# Minibinder design against a Bacteroidota/Chlorobiota thioredoxin

Target, thioredoxin from the Bacteroidota/Chlorobiota group: MEEIKSIDKNGLTLGYFSTPDCNVCKTLKPKVKELLGTRYPEVKFLYVDVSNDRELAAQLNVFAVPTLILFADGKESFRMSRFVGLDELGDKIGRIYNLYF

Starting minibinder: SKLTEKERLALLMGKFLKLMEKNKGKIKVDKKLFEKVLKKFKKSGGNYRKVIKKLSDKEARVFMKEVREQFKDDPDYKEFRRLFIDEKNN

Modelled complex:
Amino acid sequence: MEEIKSIDKNGLTLGYFSTPDCNVCKTLKPKVKELLGTRYPEVKFLYVDVSNDRELAAQLNVFAVPTLILFADGKESFRMSRFVGLDELGDKIGRIYNLYF
Amino acid sequence: SKLTEKERLALLMGKFLKLMEKNKGKIKVDKKLFEKVLKKFKKSGGNYRKVIKKLSDKEARVFMKEVREQFKDDPDYKEFRRLFIDEKNN
């Protein structure tokens, strides 16, 4: 699982929008990274601290954390906000992953 | 002129279906299931979006793997992939 610094216009990228003081985000992040590393290794991981990049968050209409956005070739495919179930996230990623690759 | 995404999908489906018919004997993925999917598109009378929405996950995967296998270097491939995935999952 590759970690990147900006939305890649190629491939699949999971954007993880968070703040340093979000305890739910801190607990969820390692579980999401494990999901990607074990089941969807070709999905790139992008961590965004919203407090440090308010312009990107505003452009993407990210109004709550955690917010997870899957980008396919740079275009948003789906998002999940606030309460993020790992089983639902895995199913949504998997449907796109299996058509993409 | 700029086509809508629905019109682009129809154009690109038509293109790749025609090319795949020429290559039927060289199918590299699940040939039986792939030919079943091709038959559904052929019988659709050009109503490709309806067929895409009705495909099972396995059928769609087999179809898109063969499209990638044959056409990954085609300049229209990435756009077709995006449009197909959007249609199947929306």
């Amino acid at each position: 699982m590759e970690e990147i610094k900006s939305i890649d216009k190629n491939g699949l990228t999971l954007g993880y929008f968070s703040t340093p003081d979000c305890n739910v985000c801190k607990t969820l992040k390692p579980k999401v990274k494990e999901l990607l590393g074990t089941r969807y290794p070709e999905v790139k991981f992008l961590y965004v601290d919203v407090s440090n990049d308010r312009e990107l968050a505003a452009q993407l209409n990210v109004f709550a954390v955690p917010t997870l956005i899957l980008f396919a070739d740079g275009k948003e495919s789906f998002r999940m906000s606030r309460f993020v179930g790992l089983d639902e996230l895995g199913d949504k990623i998997g449907r796109i992953y299996n058509l993409y690759f | 002129s700029k086509l809508t995404e629905k019109e682009r999908l129809a154009l690109l489906m038509g293109k790749f279906l025609k090319l795949m018919e020429k290559n039927k004997g060289k199918i590299k993925v699940d040939k039986k299931l792939f030919e079943k999917v091709l038959k559904k598109f052929k019988k659709s009378g050009g109503n490709y979006r309806k067929v895409i929405k009705k495909l099972s996950d396995k059928e769609a995967r087999v179809f898109m793997k063969e499209v990638r296998e044959q056409f990954k270097d085609d300049p229209d491939y990435k756009e077709f992939r995006r449009l197909f995935i959007d249609e199947k999952n929306n």

Every structure and binding effect described here was predicted by computation rather than measured.

## Step 1: Asp57→Glu, Arg82→Ala, Asp86→Tyr

With these binder swaps, the design was predicted to bind about as well as the starting sequence, which remained the reference (the best design so far). In helix 4, Glu57 rested against target Arg95, which Asp57 had only grazed. In helix 5, Ala82 still touched target Lys75 but no longer brought a positive charge near it. Tyr86 lay against target Lys75 and Ser77, giving up the aspartate's salt bridge to that lysine. Relieving a repulsion and losing an attraction may have cancelled out.

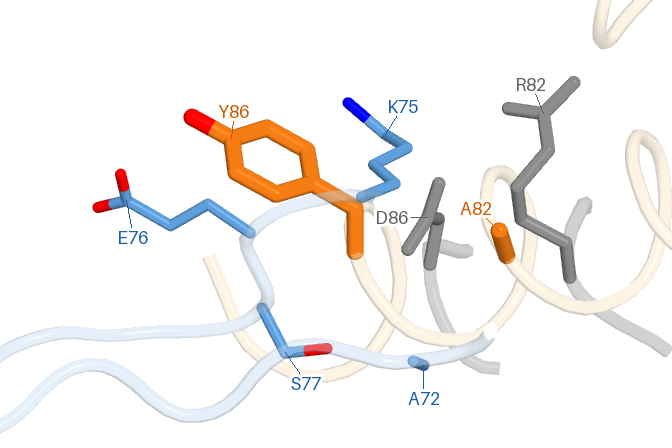
Arg82→Ala and Asp86→Tyr near target Ala72, Lys75, Glu76 and Ser77, with old side chains in gray, new ones in orange and target residues in blue. Here and below, any dashes link polar atoms that lie close in one sampled model; the text follows the consensus of the predictions, so the two can differ.

## Step 2: Asp57→Glu, Tyr77→Phe, Arg82→Tyr

This variant was predicted to bind far worse and was dropped. It had no reliable placement on the target, so its contacts could not be read. Binder Tyr77, in helix 5, had only brushed target Tyr100. Since Glu57 had been tolerated in step 1, suspicion fell on the other swaps, particularly the bulky ring introduced beside target Lys75 at position 82.

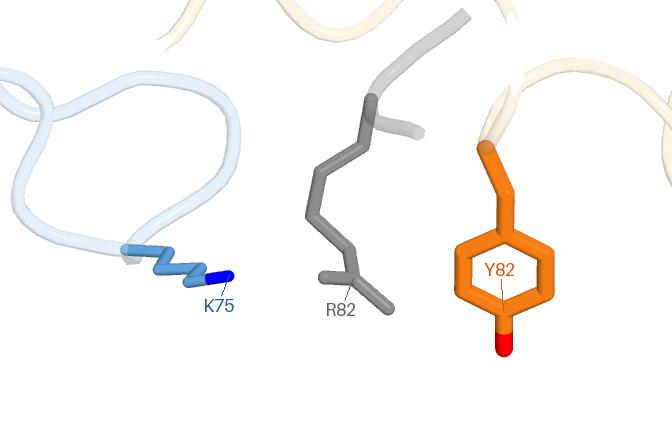
Arg82→Tyr beside target Lys75, with the variant overlaid on the reference's pose.

## Step 3: Arg61→Tyr, Tyr77→Ile

The pair was predicted to bind worse, and the reference stood. Binder Arg61, in helix 4, had leaned on target Asn98, whereas the tyrosine only skimmed Asn98 and Leu99. Ile77 lost the faint contact with target Tyr100. Both positions loosened, which may have outweighed a new hydrogen bond from binder Arg68 to the Tyr100 backbone.

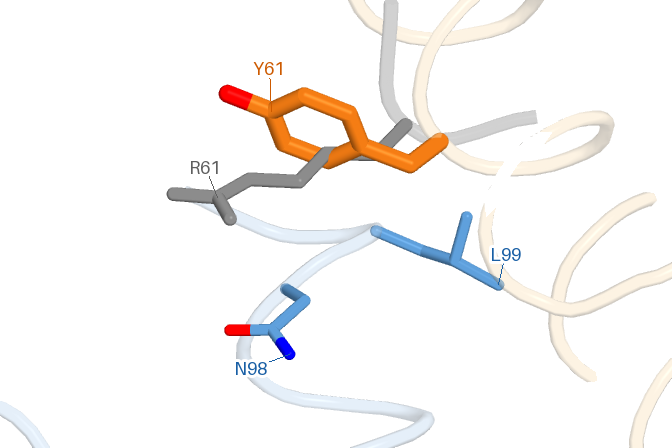
Arg61→Tyr near target Asn98 and Leu99.

## Step 4: Lys65→Gln, Arg68→Pro, Lys78→Asp

Predicted binding was far worse, and none of these swaps was kept. The model could not settle on a complex. In the reference, binder Lys65 had hydrogen-bonded to the backbone of the target's terminal Phe101, with Arg68 nearby, and Lys78 had bonded to target Asn10. Proline could have disrupted helix 4, and Asp78 might have been repelled by target Asp73.

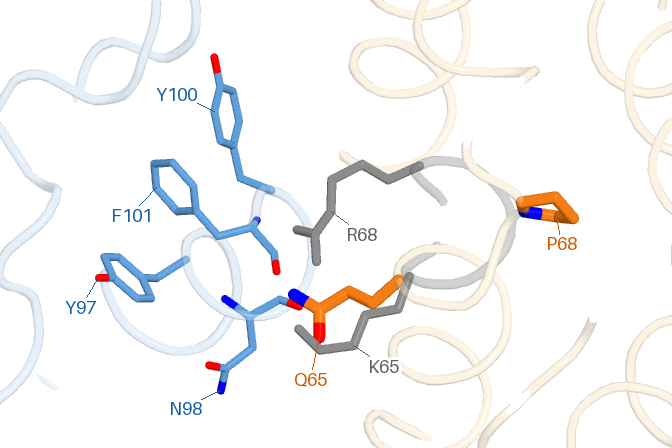
Lys65→Gln and Arg68→Pro near target Tyr97, Asn98, Tyr100 and Phe101, with the variant overlaid on the reference's pose.

## Step 5: Asp57→Ser, Lys65→Ala, Ile85→Leu

These swaps were also predicted to make binding far worse and were discarded. No dependable complex emerged. Binder Ile85, in helix 5, had nestled against target Ile96, Leu99 and Tyr100. Leucine is similarly hydrophobic but branches differently and may have fitted that patch poorly. Ala65, however, also removed the side chain that bonded to target Phe101, so the cause stayed open.

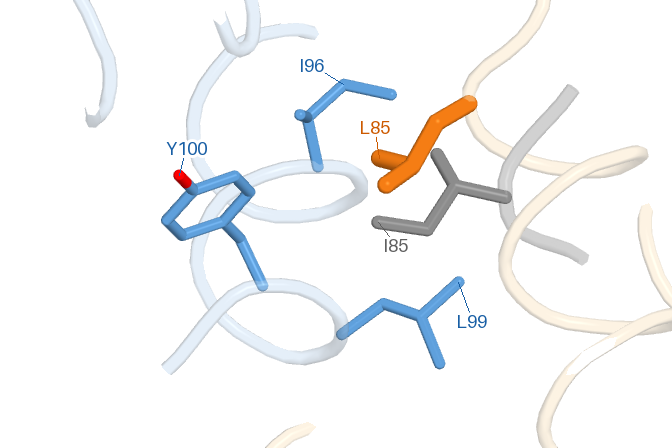
Ile85→Leu beside target Ile96, Leu99 and Tyr100.

## Step 6: Met64→Ile, Lys78→Val

The resulting design was predicted to bind far worse, leaving the reference unchanged. Its position on the target was uncertain. Valine could not replace the hydrogen bond from binder Lys78 to target Asn10. Met64, in helix 4, had made only slight contact with target Leu99, so any cost there may have come from the binder's own packing.

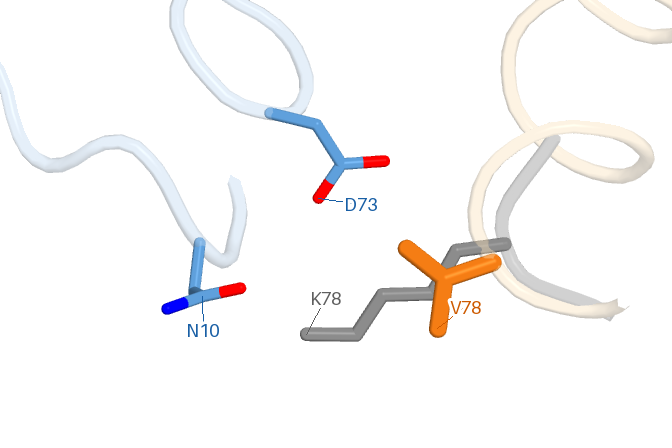
Lys78→Val near target Asn10 and Asp73.

## Step 7: Arg61→Ile, Lys65→Asn, Arg68→Gln

Swapping this trio gave a design predicted to bind far worse, and it was set aside. No trustworthy binding geometry was found. All the replaced residues were long, positive side chains on the face of helix 4 that met target Asn98, Tyr100 and Phe101. Shorter, neutral ones may have failed to reach the end of the target chain.

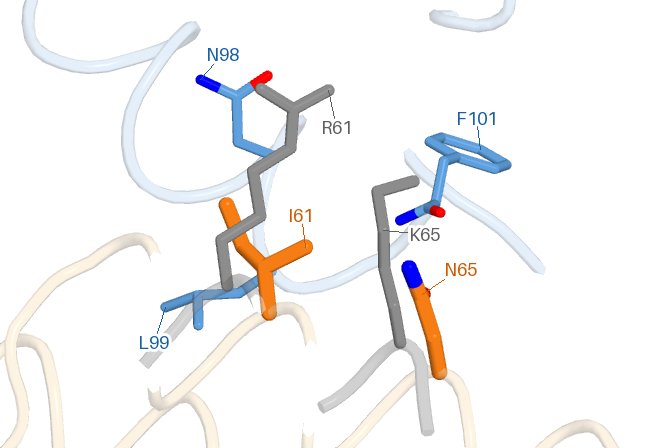
Arg61→Ile and Lys65→Asn near target Asn98, Leu99 and Phe101.

## Step 8: Arg61→Glu, Asn89→Val

This design was predicted to bind better and became the reference, carrying both swaps forward. Binder Glu61 lay against target Asn98 as the arginine had. Val89, at the end of helix 5, traded a hydrogen bond to target Arg95 for light contact with Arg95 and Leu99.

Those contacts alone did not explain the gain. Reversing the charge at 61 may have suited the neighborhood of Arg95, which now formed a salt bridge with binder Asp57, and valine may have suited the hydrophobic patch. Neither swap was tested alone.

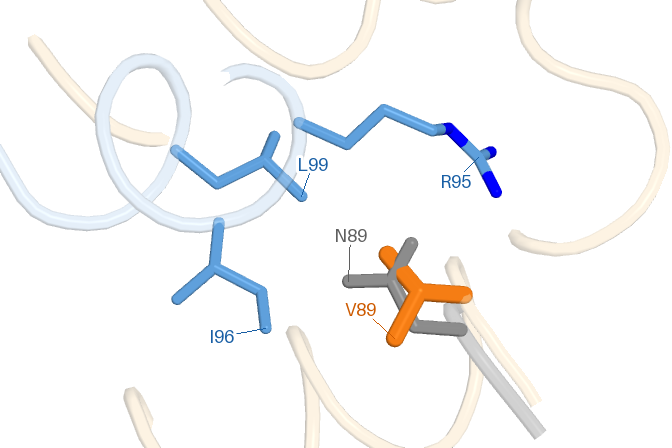
Asn89→Val near target Arg95, Ile96 and Leu99.

## Step 9: Met64→Asp, Ile85→Trp, Lys88→Trp

Against the new reference, this variant was predicted to bind far worse and was not kept. It could not be placed with confidence. Binder Met64, Ile85 and Lys88 had all bordered target Leu99. Tryptophans one helical turn apart probably crowded that surface, and Asp64 would have brought a charge toward it. Any relief from removing Lys88's charge near target Arg95 was not enough.

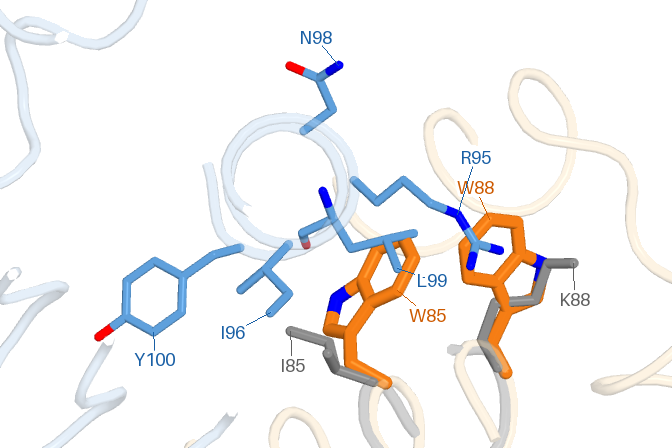
Ile85→Trp and Lys88→Trp near target Arg95, Ile96, Asn98, Leu99 and Tyr100, with the variant overlaid on the reference's pose.

## Step 10: Asp57→Phe, Arg82→Met, Ile85→Thr

The prediction was for far worse binding, so the reference held. Again the complex was too uncertain to inspect. Phenylalanine could not keep binder Asp57's salt bridge to target Arg95. Threonine preserved Ile85's branching but offered a hydroxyl to the hydrophobic patch around target Ile96. Either loss could have masked any benefit of a neutral Met82 beside target Lys75.

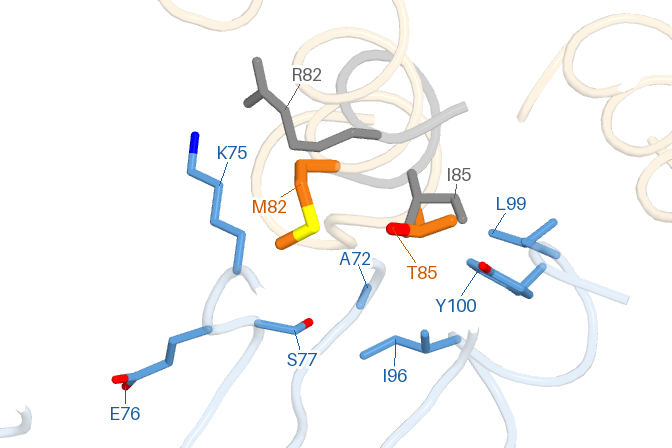
Ile85→Thr and Arg82→Met near target Ala72, Lys75, Glu76, Ser77, Ile96, Leu99 and Tyr100.

## Step 11: Lys65→Arg, Arg82→Tyr

Together these were predicted to bind far worse, and both were dropped. The binder shifted on the target. Tyr82 lay against target Lys75 and hydrogen-bonded to the Glu76 backbone, but binder Lys88 came away from target Leu99. Arg65 lost what had become only a faint contact with target Phe101. As in step 2, the ring at 82 may have been too large for the original arrangement.

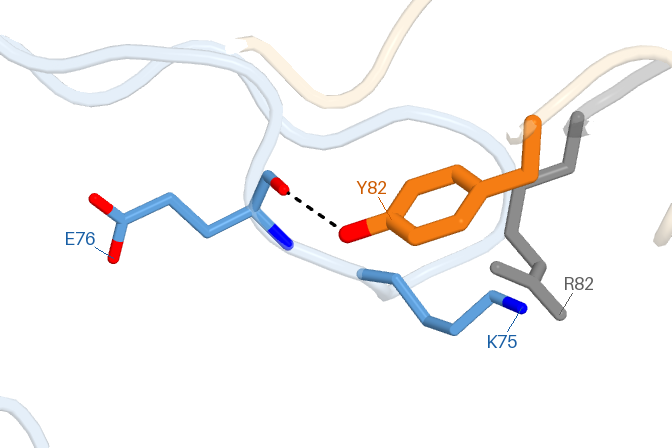
Arg82→Tyr beside target Lys75 and Glu76.

## Step 12: Leu33→Ile, Tyr77→Phe, Arg82→Ile

This combination was predicted to bind far better, and all three swaps entered the reference. Where binder Arg82 had held its charge beside target Lys75, Ile82 settled against Ala72, Asp73 and Tyr100. Binder Arg68 now lay against target Phe101 and hydrogen-bonded to its backbone, while Arg81 gained a bond to the backbone of target Tyr100.

Neither Ile33, in helix 2, nor Phe77 touched the target consistently. Ile82 was therefore the likeliest contributor, removing a repulsion while adding a compact hydrophobic contact, although the others could have helped through the binder's fold.

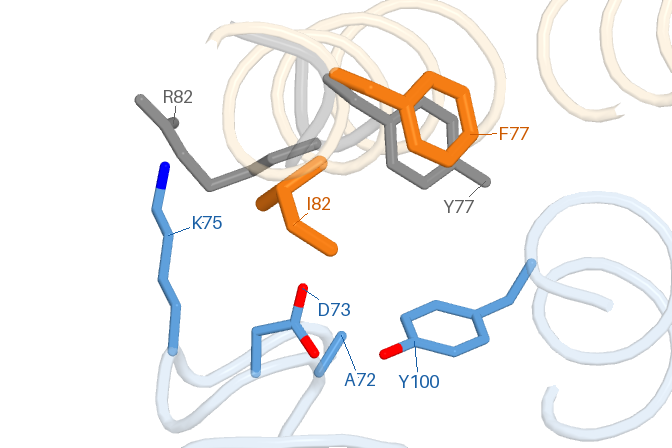
Arg82→Ile and Tyr77→Phe near target Ala72, Asp73, Lys75 and Tyr100.

## Step 13: Met64→Gln, Lys65→Ile, Asp86→Glu

The variant was predicted to bind far worse than the updated reference and was discarded. Its contacts changed little. Binder Glu86 kept the salt bridge to target Lys75, Gln64 still grazed target Leu99, and Ile65 lost only a marginal contact with target Phe101. These differences did not account for so large a drop.

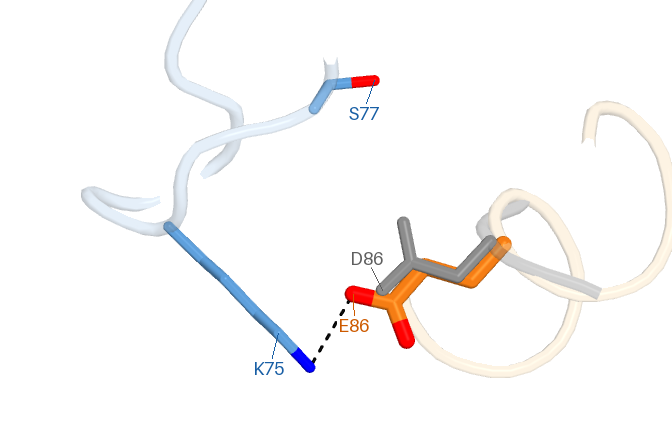
Asp86→Glu near target Lys75 and Ser77.

## Step 14: Asp57→Gln, Lys78→Tyr, Arg81→Leu

Far worse binding was predicted for this set, which was not carried forward. Binder Arg81 had formed a salt bridge with target Asp73 and hydrogen bonds to both the side chain and backbone of Tyr100. Leucine kept only the nonpolar contact with Tyr100. Tyr78 lost the lysine's bonds to target Asn10 and the Lys9 backbone, and Gln57 exchanged the salt bridge to target Arg95 for a backbone hydrogen bond. Dismantling so much of the polar network probably caused the decline.

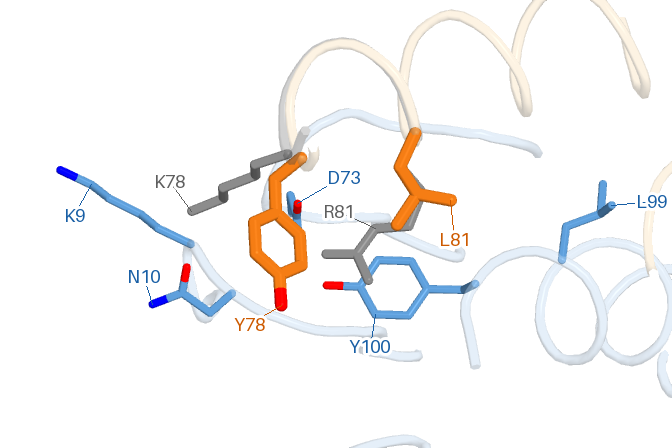
Arg81→Leu and Lys78→Tyr near target Lys9, Asn10, Asp73, Leu99 and Tyr100.

## Step 15: Glu5→Lys, Arg68→Ala

With these swaps the design was predicted to bind far worse, and the reference stayed. No convincing complex was obtained. Glu5, in binder helix 1, had formed a salt bridge with target Lys75, so a lysine there would be expected to repel it. Alanine was also too short to reproduce binder Arg68's hold on target Phe101.

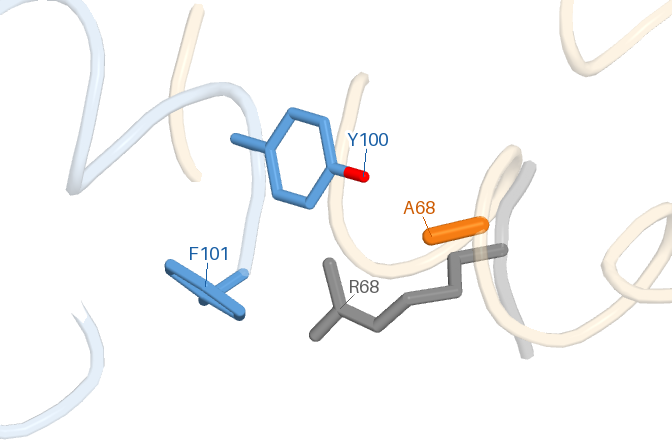
Arg68→Ala near target Tyr100 and Phe101, with the variant overlaid on the reference's pose.

## Step 16: Ala10→Asn, Lys72→Gly, Asp86→Pro

This design, too, was predicted to bind far worse and was dropped. Binder positions 10, in helix 1, and 72, in a loop, stayed clear of the target. Pro86 lost the salt bridge to target Lys75 and only brushed Ser77, Ile96 and Leu99. The binder moved, pulling its Lys88 and Val89 off target Leu99 and Arg95. Since step 1 had tolerated losing the same salt bridge, distortion of helix 5 by proline seemed the likelier cause.

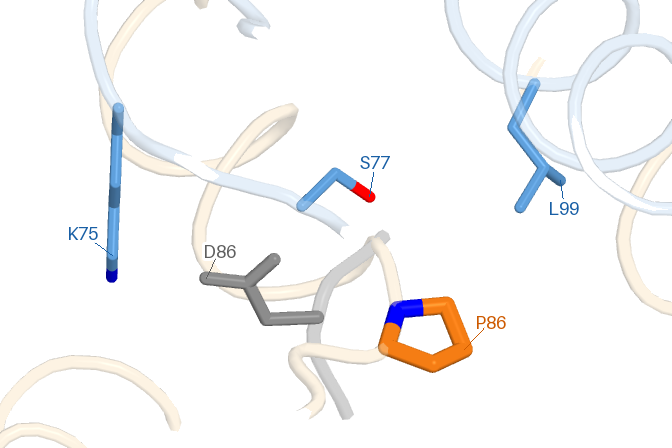
Asp86→Pro near target Lys75, Ser77 and Leu99.

## Step 17: Glu61→Thr, Ile82→Met, Asn90→Ile

These swaps were predicted to leave binding worse, and none was retained. Binder Thr61 still met target Asn98, and Met82 touched the same target residues as Ile82. At the binder's tip, Ile90 lost the asparagine's hydrogen bond to the target Ser77 backbone. That loss, the missing charge at 61 or methionine's greater flexibility could each have contributed.

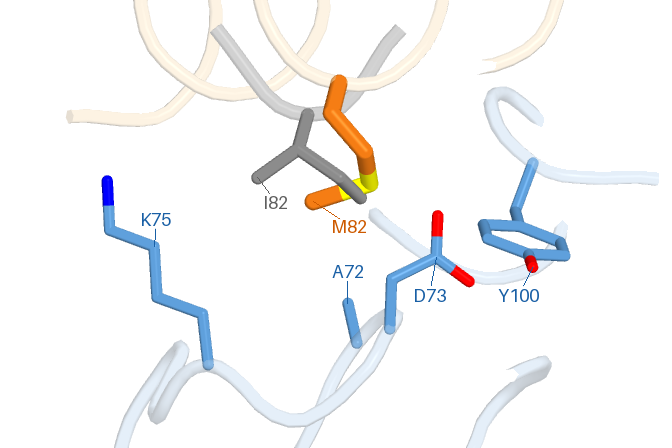
Ile82→Met near target Ala72, Asp73, Lys75 and Tyr100.

## The final design

The best design came from step 12 and carried Leu33→Ile, Arg61→Glu, Tyr77→Phe, Arg82→Ile and Asn89→Val. It was predicted to bind far better than the starting sequence, with a confidently modelled interface.

Final sequence: SKLTEKERLALLMGKFLKLMEKNKGKIKVDKKIFEKVLKKFKKSGGNYRKVIKKLSDKEAEVFMKEVREQFKDDPDFKEFRILFIDEKVN

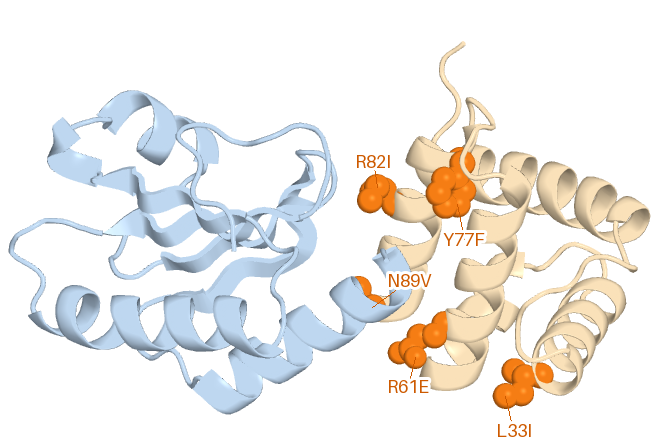
The whole final complex, with the target in pale blue, the binder in pale orange and side chains that differ from the start as orange spheres.

## What the target wants from a binder

Swaps always came in groups, so preferences at individual positions were inferred. The predictions favored compact, branched hydrophobic residues along binder helix 5: Ile82 against target Ala72, Asp73 and Tyr100, Ile85 against Ile96, Leu99 and Tyr100, and Val89 against Arg95 and Ile96.

Around this core, they favored complementary polar groups. Long, positive binder side chains served the target's loops and chain end, with Lys78 at Lys9 and Asn10, Arg81 at Asp73 and Tyr100, and Arg68 at Phe101. Acidic residues suited the target's positive side chains, with binder Glu5 and Asp86 at Lys75, and Asp57 at Arg95. Binder Glu61 sat against target Asn98, and Asn90 bonded to the target Ser77 backbone.

The predictions disfavored large aromatic rings at binder positions 82 and 85, proline within the contacting helices, added positive charge near target Lys75, and loss of the basic residues at 68, 78 and 81. Every variant that replaced binder Met64, Lys65 or Ile85 was predicted to bind far worse, so these were safest left alone, even though the first two made little contact in the final complex.